The target was uL16, a protein of the large subunit of the bacterial ribosome.

Target sequence: MLQPSRTKYRKQFRGRMRGKSRGSQVSFGDYGLKAMECGWVTANQIESARRAITHHTKRNGRVWIRIFPDKPFTEKGAGAPLGAGKGDVKGYVSVVRPGRVMYEVAGVSEVDAHRALQLASAKLPMKTKVVKRK

Its site combined a helix bearing N44, E47, S48, R50 and R51, a loop and strand running from R59 to I65, and a largely hydrophobic patch formed by F68, P69 and Y92.

The binder was an antibody Fv, with the starting sequence: VH: EVQLVQSGAEVKKPGASVKVSCKASGYTFTDDIIHWVRQAPGQGLEWIGGIRYATGFAYYRRKFQGRVTMTADTSTSTVYMELSSLRSEDTAVYYCARRPLYYTGSGSYAQYWGQGTLVTVSS VL: DVQVTQSPSSLSASVGDRVTITCRSSQSDSGEISGADYSWYLHKPGKAPQLLIYDDDNRASGVPDRFSGSGSGTDFTLTISSLQPEDFATYYCLQQLLQRMTFGQGTKVEIK

Folding the sequences together gives this model.
Amino acid sequence: MLQPSRTKYRKQFRGRMRGKSRGSQVSFGDYGLKAMECGWVTANQIESARRAITHHTKRNGRVWIRIFPDKPFTEKGAGAPLGAGKGDVKGYVSVVRPGRVMYEVAGVSEVDAHRALQLASAKLPMKTKVVKRK
Amino acid sequence: EVQLVQSGAEVKKPGASVKVSCKASGYTFTDDIIHWVRQAPGQGLEWIGGIRYATGFAYYRRKFQGRVTMTADTSTSTVYMELSSLRSEDTAVYYCARRPLYYTGSGSYAQYWGQGTLVTVSS
Amino acid sequence: DVQVTQSPSSLSASVGDRVTITCRSSQSDSGEISGADYSWYLHKPGKAPQLLIYDDDNRASGVPDRFSGSGSGTDFTLTISSLQPEDFATYYCLQQLLQRMTFGQGTKVEIK
């Protein structure tokens, strides 16, 4: 039967994803890193960006990861379902849309937050913008 | 405090299935990954897979794909790992471990492990 | 799959000795290791694994000062500066991403 959570985050619920922007605002920290274009972010990229932040801040402050690599893909094509004699899962990605806040930081200076998030941006596959909590 | 309490030891015959539970207490709904790791007698630690607790999304080490299923029940704060088509080499202690997706300044990774569940596969 | 190899596989030591265990990951492809982090676990029979070092070189809460981690890239080291009686155990290196854990084969530290 339909699995709403998978459908919701795997384009199966495109209408809901396009109409939902809960992840578009800095909600936990003081500064965030917002995606400015669509992209697939791999698990390696997610962790590399987090490490760039924590290394710059010398693990001071707090970091939130707002994206998760929950989309499987195979050799036969991006988004192909798992199973039934199709290709094996090659890896997982997070499908990120413009406006998505991917990381947040708190407990560090504005200069350090900006620099940390810029370093994280260099690890990610799309254009980003540093944003401040309103 | 966060605690992970696993179900009790089980004895199974080859070809059967086993379902091990891991119940979390001491925290509210959070965005965690629960990993499953086993140790066969005389062997090292071996990762099986993990599940994102809040969504029930699971992913498995390739060696176990097709034989393992992980599920989460957020209403009871419990995750489950089911391993089918058991073989004698599946005899092991099975652990669950919590990995948070949020990092505080002090940083803490999988510091919370279940007590382990012995699964014995024999005729 | 990425493989993680510890060295040595076992060692014998006395209380007070300095112990060094190394961890090396295989190159898998196109720099995937650049995002992974490394941690160290202590494991005794009948007990759950205990985190010692996370994120390459950070000591976990409650872990004594004699434990330290170092390294970069594909080569990482756990050092016990002065071995204590409670430190005789098996030690595991772990390379991880959010969706993958790869343990080393373990290093058994035995009393001489």

Binder residues are marked heavy or light and numbered sequentially along each chain; all others belong to the target. Nothing was measured in the laboratory: the structures were predicted, and each outcome was judged from the computed interface. Each mutant was compared with the baseline, the best design up to that point.

## Mutant 1

Heavy R52->I/R99->Y/Y102->S/Y103->W scored far below the starting design. Originally, heavy R52 rested on F68, heavy R99 formed a salt bridge with E47, heavy Y102 lay against W64, and heavy Y103 paired its backbone with V63. The mutant could not be placed reliably on the target, so the damage could not be traced to any one mutation.

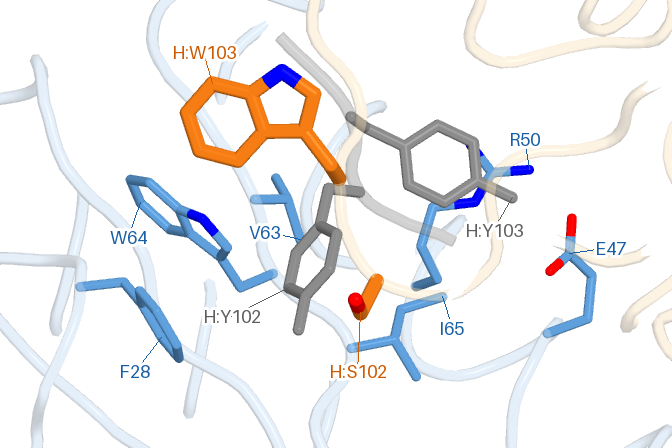
Heavy Y102->S/Y103->W is laid onto the earlier pose, with old side chains gray, new ones orange, and target residues including R50, V63, W64 and I65 blue. These views use one predicted model apiece and draw its polar contacts as dashes; the text counts only contacts that most of the models share.

## Mutant 2

Heavy Y109->W/light D37->S scored above the starting design and became the baseline. Light D37 had formed a salt bridge with R50 but also sat near the acidic E47; serine only grazed R50 and R51. Heavy W109 gave up the tyrosine's hydrogen bond to R50, while heavy L101 gained a backbone hydrogen bond with I65. Reduced repulsion and better strand pairing may have outweighed the losses at R50.

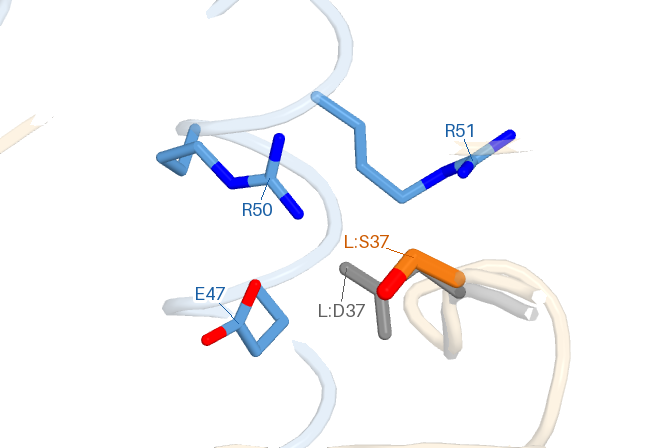
Light D37->S is shown with target E47, R50 and R51.

## Mutant 3

Heavy R52->W/R99->K was predicted to bind worse than the baseline. Tryptophan still covered F68, but lysine, despite its positive charge, did not keep the salt bridge to E47. The binder shifted, gaining contacts at G61 and R62 but losing the bond between heavy L101 and I65. Arginine's longer reach may have mattered, although the bulky tryptophan could also have contributed.

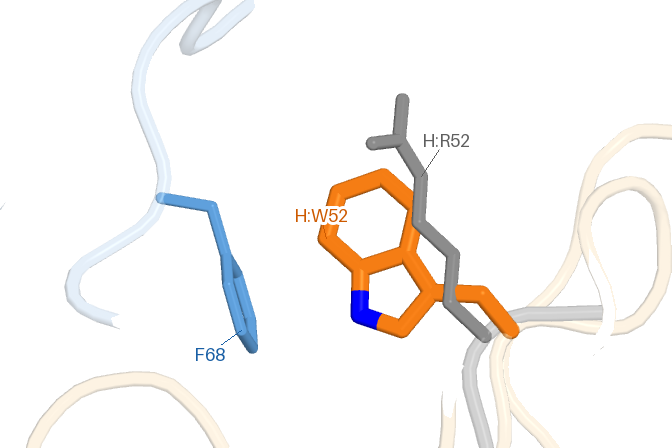
Heavy R52->W is shown beside target F68, with the old binder laid onto the new pose.

## Mutant 4

With heavy Y59->L/R99->T/Y102->R, the design scored far below the baseline. The original residues had engaged Y92, E47 and W64, respectively, and no dependable binding arrangement emerged without them. Losing aromatic surface along with the charged partner of E47 was a plausible cause.

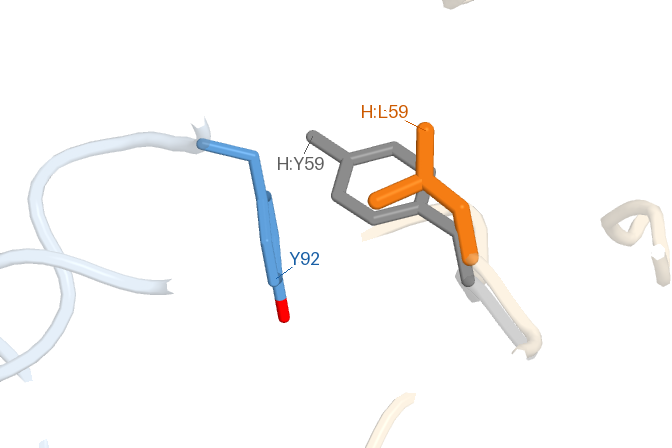
Heavy Y59->L is laid onto the earlier pose beside target Y92.

## Mutant 5

Light G35->S/S37->Y/L98->R was predicted to bind much worse. Light G35 and S37 had skimmed the target helix, and light L98 had nestled against I46 and P69. The mutant's placement was too uncertain to reveal new contacts. Larger residues may have crowded the helix, or arginine may have been ill suited to the leucine's nonpolar surroundings.

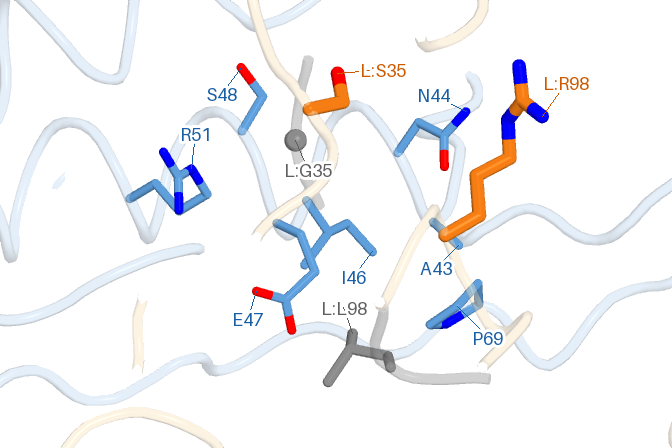
Light G35->S/L98->R is laid onto the earlier pose near target N44, I46, E47, S48 and P69.

## Mutant 6

Light A36->S/N58->V scored above the baseline, and both mutations were carried forward. Light residue 36 kept its hydrogen bond to R51, which used the binder's backbone. Light N58 had lacked a stable partner, whereas valine leaned on R59, whose long side chain offers nonpolar surface. Heavy G105 also gained a backbone hydrogen bond with G61. Either addition could have helped.

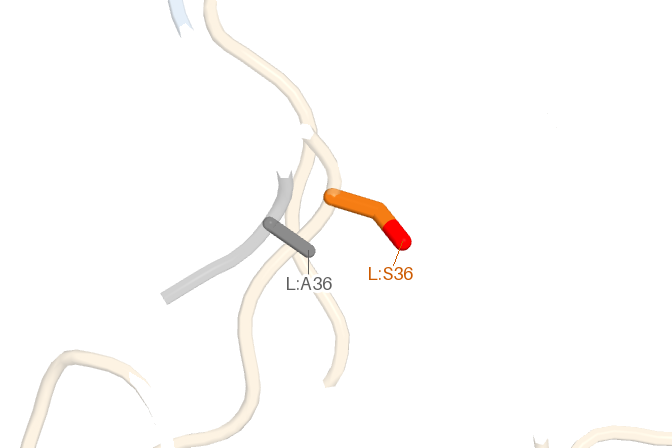
Light A36->S is shown with no target residue near enough to draw.

## Mutant 7

Light S34->F/G35->V scored far below the new baseline. Light S34 had hydrogen-bonded to N44 and S48, but phenylalanine merely brushed N44. Valine pressed on S48, where glycine had made only glancing contact. Light S37 gained a hydrogen bond to E47, yet exchanging small residues for hydrophobic bulk apparently suited this polar helix face poorly.

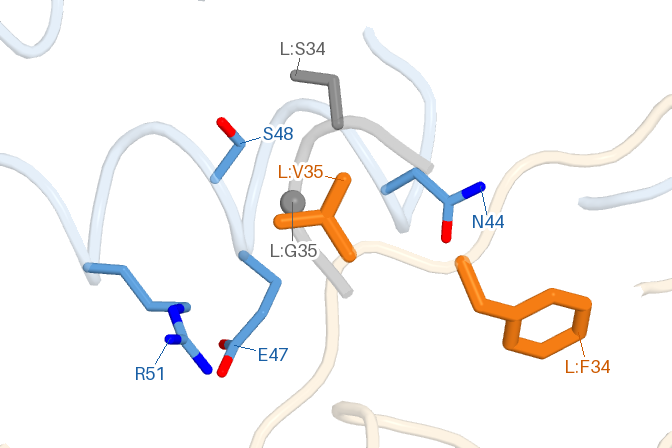
Light S34->F/G35->V is shown with target N44, E47, S48 and R51.

## Mutant 8

Heavy D31->N/heavy R52->Y/light G35->V was predicted to bind worse. Heavy N31 made faint contact with W64, I65 and F68, where aspartate had no lasting partner, and heavy Y52 stayed on F68. Light V35 sat against N44, E47 and S48. The binder moved, separating heavy I33 from F68 and light L97 from N44, so the valine's closer contact may have come at the expense of the overall fit.

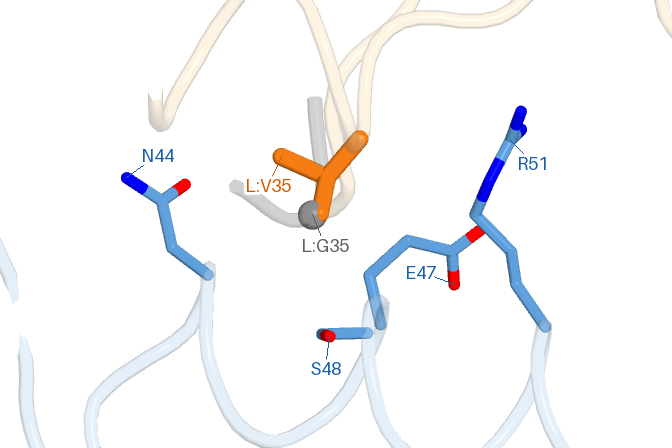
Light G35->V appears beside target N44, E47, S48 and R51.

## Mutant 9

The combination heavy G105->P/light I33->E/light G35->V scored below the baseline. Proline, which has no backbone NH, replaced the hydrogen bond to G61 with packing against N60 and G61. Light residue 33 had no persistent contact before or after. Light V35 met N44, and light L97 again lost that residue. The recurring valine was a suspect, but its effect was not separated from the others.

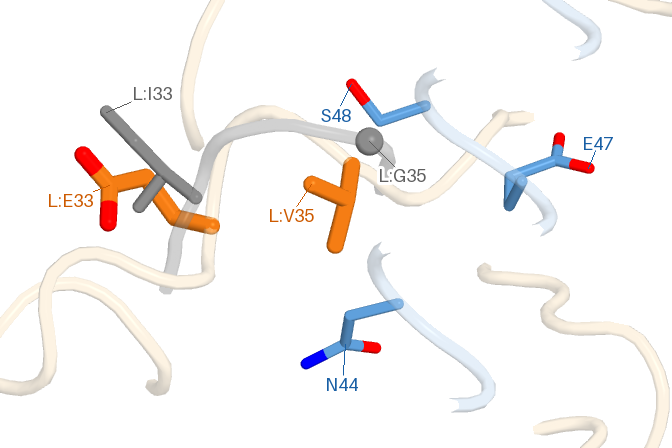
Light I33->E/G35->V is shown with target N44, E47 and S48.

## Mutant 10

Heavy R52->Y/light Q99->L scored about level with the baseline and was not adopted. Tyrosine preserved the contact with F68. Leucine gave up glutamine's hydrogen bond to the P69 backbone, kept P69 and Y92, and reached A43 and F68 as the binder shifted. The wider hydrophobic contact may have roughly repaid the lost bond.

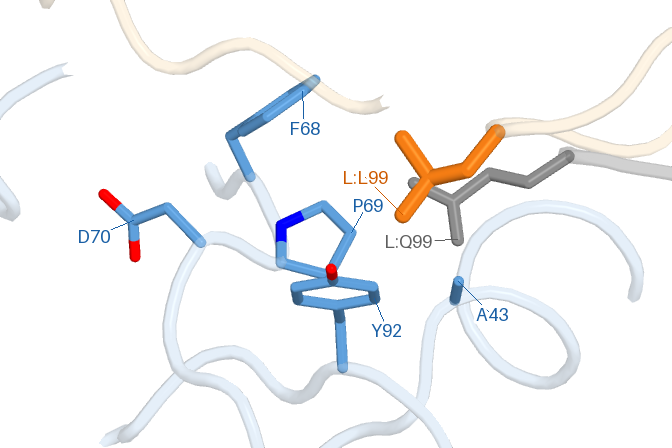
Light Q99->L is shown among target A43, F68, P69, D70 and Y92.

## Mutant 11

Predicted binding was much worse for heavy D31->N/light G35->V. Heavy N31 gained only a slight touch on I65, while light V35 bore on N44 and S48, which glycine had skimmed. Crowding of the helix was again plausible. The contacts did not clearly explain why the loss exceeded that of mutant 8, which also carried heavy R52->Y.

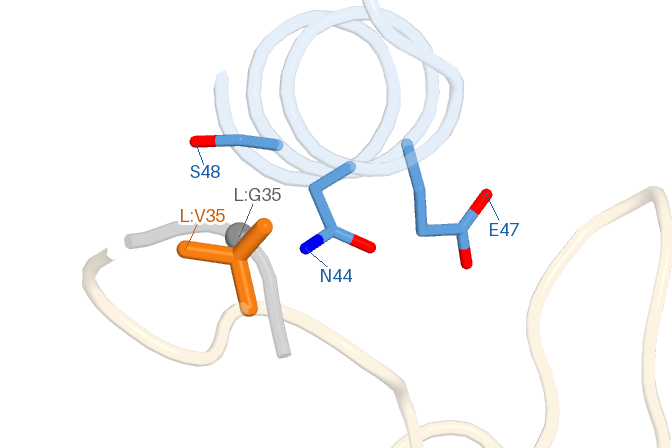
Light G35->V is drawn with target N44, E47 and S48.

## Mutant 12

Heavy D31->N/heavy R52->Y/heavy G105->P/light Q99->L was predicted to bind better and became the baseline. In a shifted pose, heavy N31 hydrogen-bonded to the I65 backbone, and heavy L101 settled against I65. Heavy Y52 retained F68, heavy P105 exchanged the G61 hydrogen bond for contact with N60 and G61, and light L99 spread over A43, F68, P69 and Y92.

Comparison with mutant 10 showed that heavy D31->N/G105->P helped as a pair in this background, perhaps because asparagine can donate a hydrogen bond and proline stiffens a loop. Both had previously appeared only alongside light G35->V, which may have masked their value.

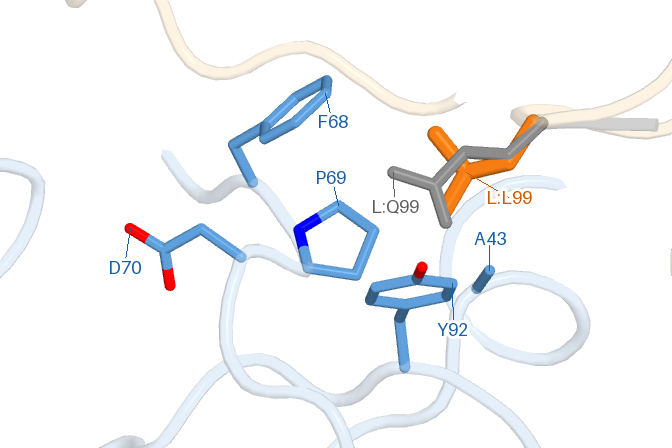
Light Q99->L appears with target A43, F68, P69, D70 and Y92.

## Mutant 13

Heavy Y103->M/light Y54->G scored far below this baseline. Methionine kept the backbone bond to V63 but lay against R50 instead of T54 and V63. Light Y54, a framework residue, had only grazed R59, and glycine lost even that. New salt bridges formed to R51 and R59, while heavy N31 lost its bond to I65. Either aromatic ring may have been needed, the first to cover the target and the second to support the binder's loops.

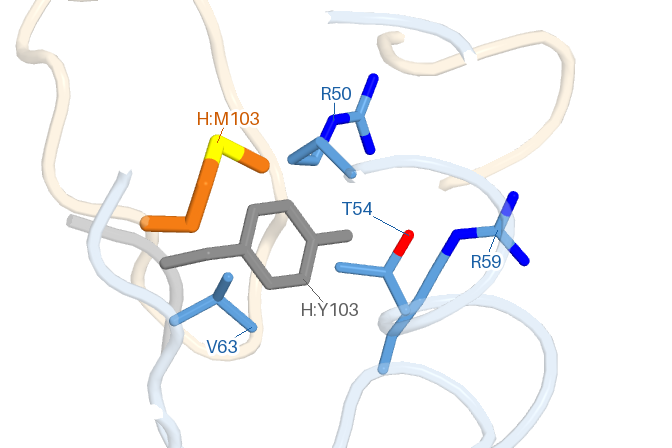
Heavy Y103->M is shown with target R50, T54, R59 and V63.

## Mutant 14

Heavy T104->S/light G31->S/light L97->N scored above the baseline and replaced it. Heavy S104 touched R62 more lightly than threonine had, light S31 came just within reach of N44, and light N97 brushed N44 as leucine had. The clearer gains lay nearby: light E32 hydrogen-bonded to N44, and the light S34 backbone to R51. The benefit may therefore have been indirect, through better seating of light CDR1 on the helix.

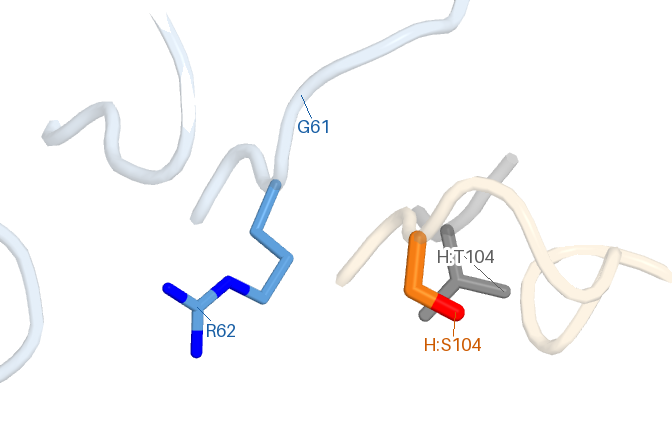
Heavy T104->S is shown beside target G61 and R62.

## Mutant 15

With heavy R99->Y/light G35->V, the design was predicted to bind worse. Tyrosine lost the E47 salt bridge and found no stable substitute, while valine pressed against N44, E47 and S48. The binder shifted, gaining bonds to R59 but breaking the salt bridge from light D56 to R51. Heavy R99 had sat near the like-charged R50, but any relief of that repulsion seemed insufficient to offset the other changes.

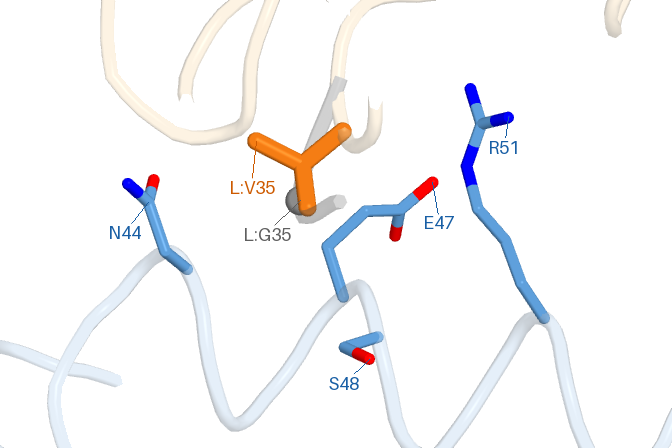
Light G35->V is shown near target N44, E47, S48 and R51.

## Mutant 16

Heavy Y52->G/heavy F57->W/heavy Y59->F/light D56->S scored below the baseline. Heavy G52 scarcely reached F68, heavy W57 kept F68 and D70 but lost Y92, and heavy F59 no longer lay against target L2. Light S56 forfeited the salt bridge to R51. New hydrogen bonds to E47 and N44 apparently did not compensate for thinner aromatic packing and the missing charge pair.

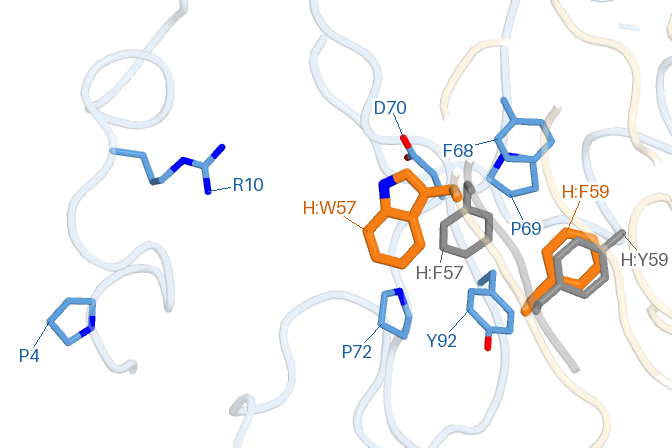
Heavy F57->W/Y59->F is shown with target residues including F68, P69, D70 and Y92.

## The resulting design

Mutant 14 was the best overall and was predicted to bind far better than the start, with a confidently modelled interface. It carried heavy D31->N/R52->Y/T104->S/G105->P/Y109->W and light G31->S/A36->S/D37->S/N58->V/L97->N/Q99->L.

Final sequence: VH: EVQLVQSGAEVKKPGASVKVSCKASGYTFTNDIIHWVRQAPGQGLEWIGGIYYATGFAYYRRKFQGRVTMTADTSTSTVYMELSSLRSEDTAVYYCARRPLYYSPSGSWAQYWGQGTLVTVSS VL: DVQVTQSPSSLSASVGDRVTITCRSSQSDSSEISGSSYSWYLHKPGKAPQLLIYDDDVRASGVPDRFSGSGSGTDFTLTISSLQPEDFATYYCLQQNLLRMTFGQGTKVEIK

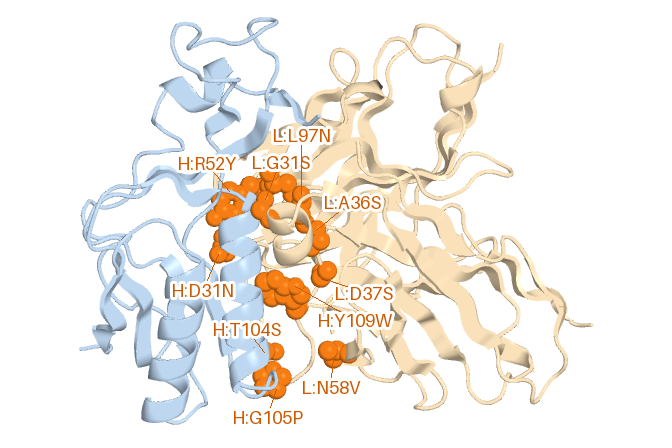
The final complex is shown with the target pale blue, the binder pale orange, and side chains that differ from the start as orange spheres.

## What the predictions favored

On the target's F68, P69 and Y92 patch, the predictions favored aromatic and aliphatic cover, supplied by heavy I33, Y52, F57 and L101 and light L98 and L99. Along the target strand, they favored backbone pairing by heavy L101 and Y103, with heavy Y102 against R62 and W64, flanked by an amide at heavy 31 and proline at heavy 105. Heavy A58 and Y60 added backbone bonds near the target's N terminus.

The charged surface was best matched by arginine at heavy 99 for E47 and aspartates at light 55 and 56 for R50, R51 and R59, with a small hydrophobic residue at light 58. Beside the helix, the preferred light positions 34 to 37 were small and neutral: serines around a glycine.

Because mutations always came in groups, the cautions remained inferences. Every mutant that replaced light G35 or heavy R99 scored below its baseline, as did every one that replaced heavy Y102 or Y103. The predictions thus favored keeping those residues and avoiding added bulk where light CDR1 met the helix, even when it created new contacts.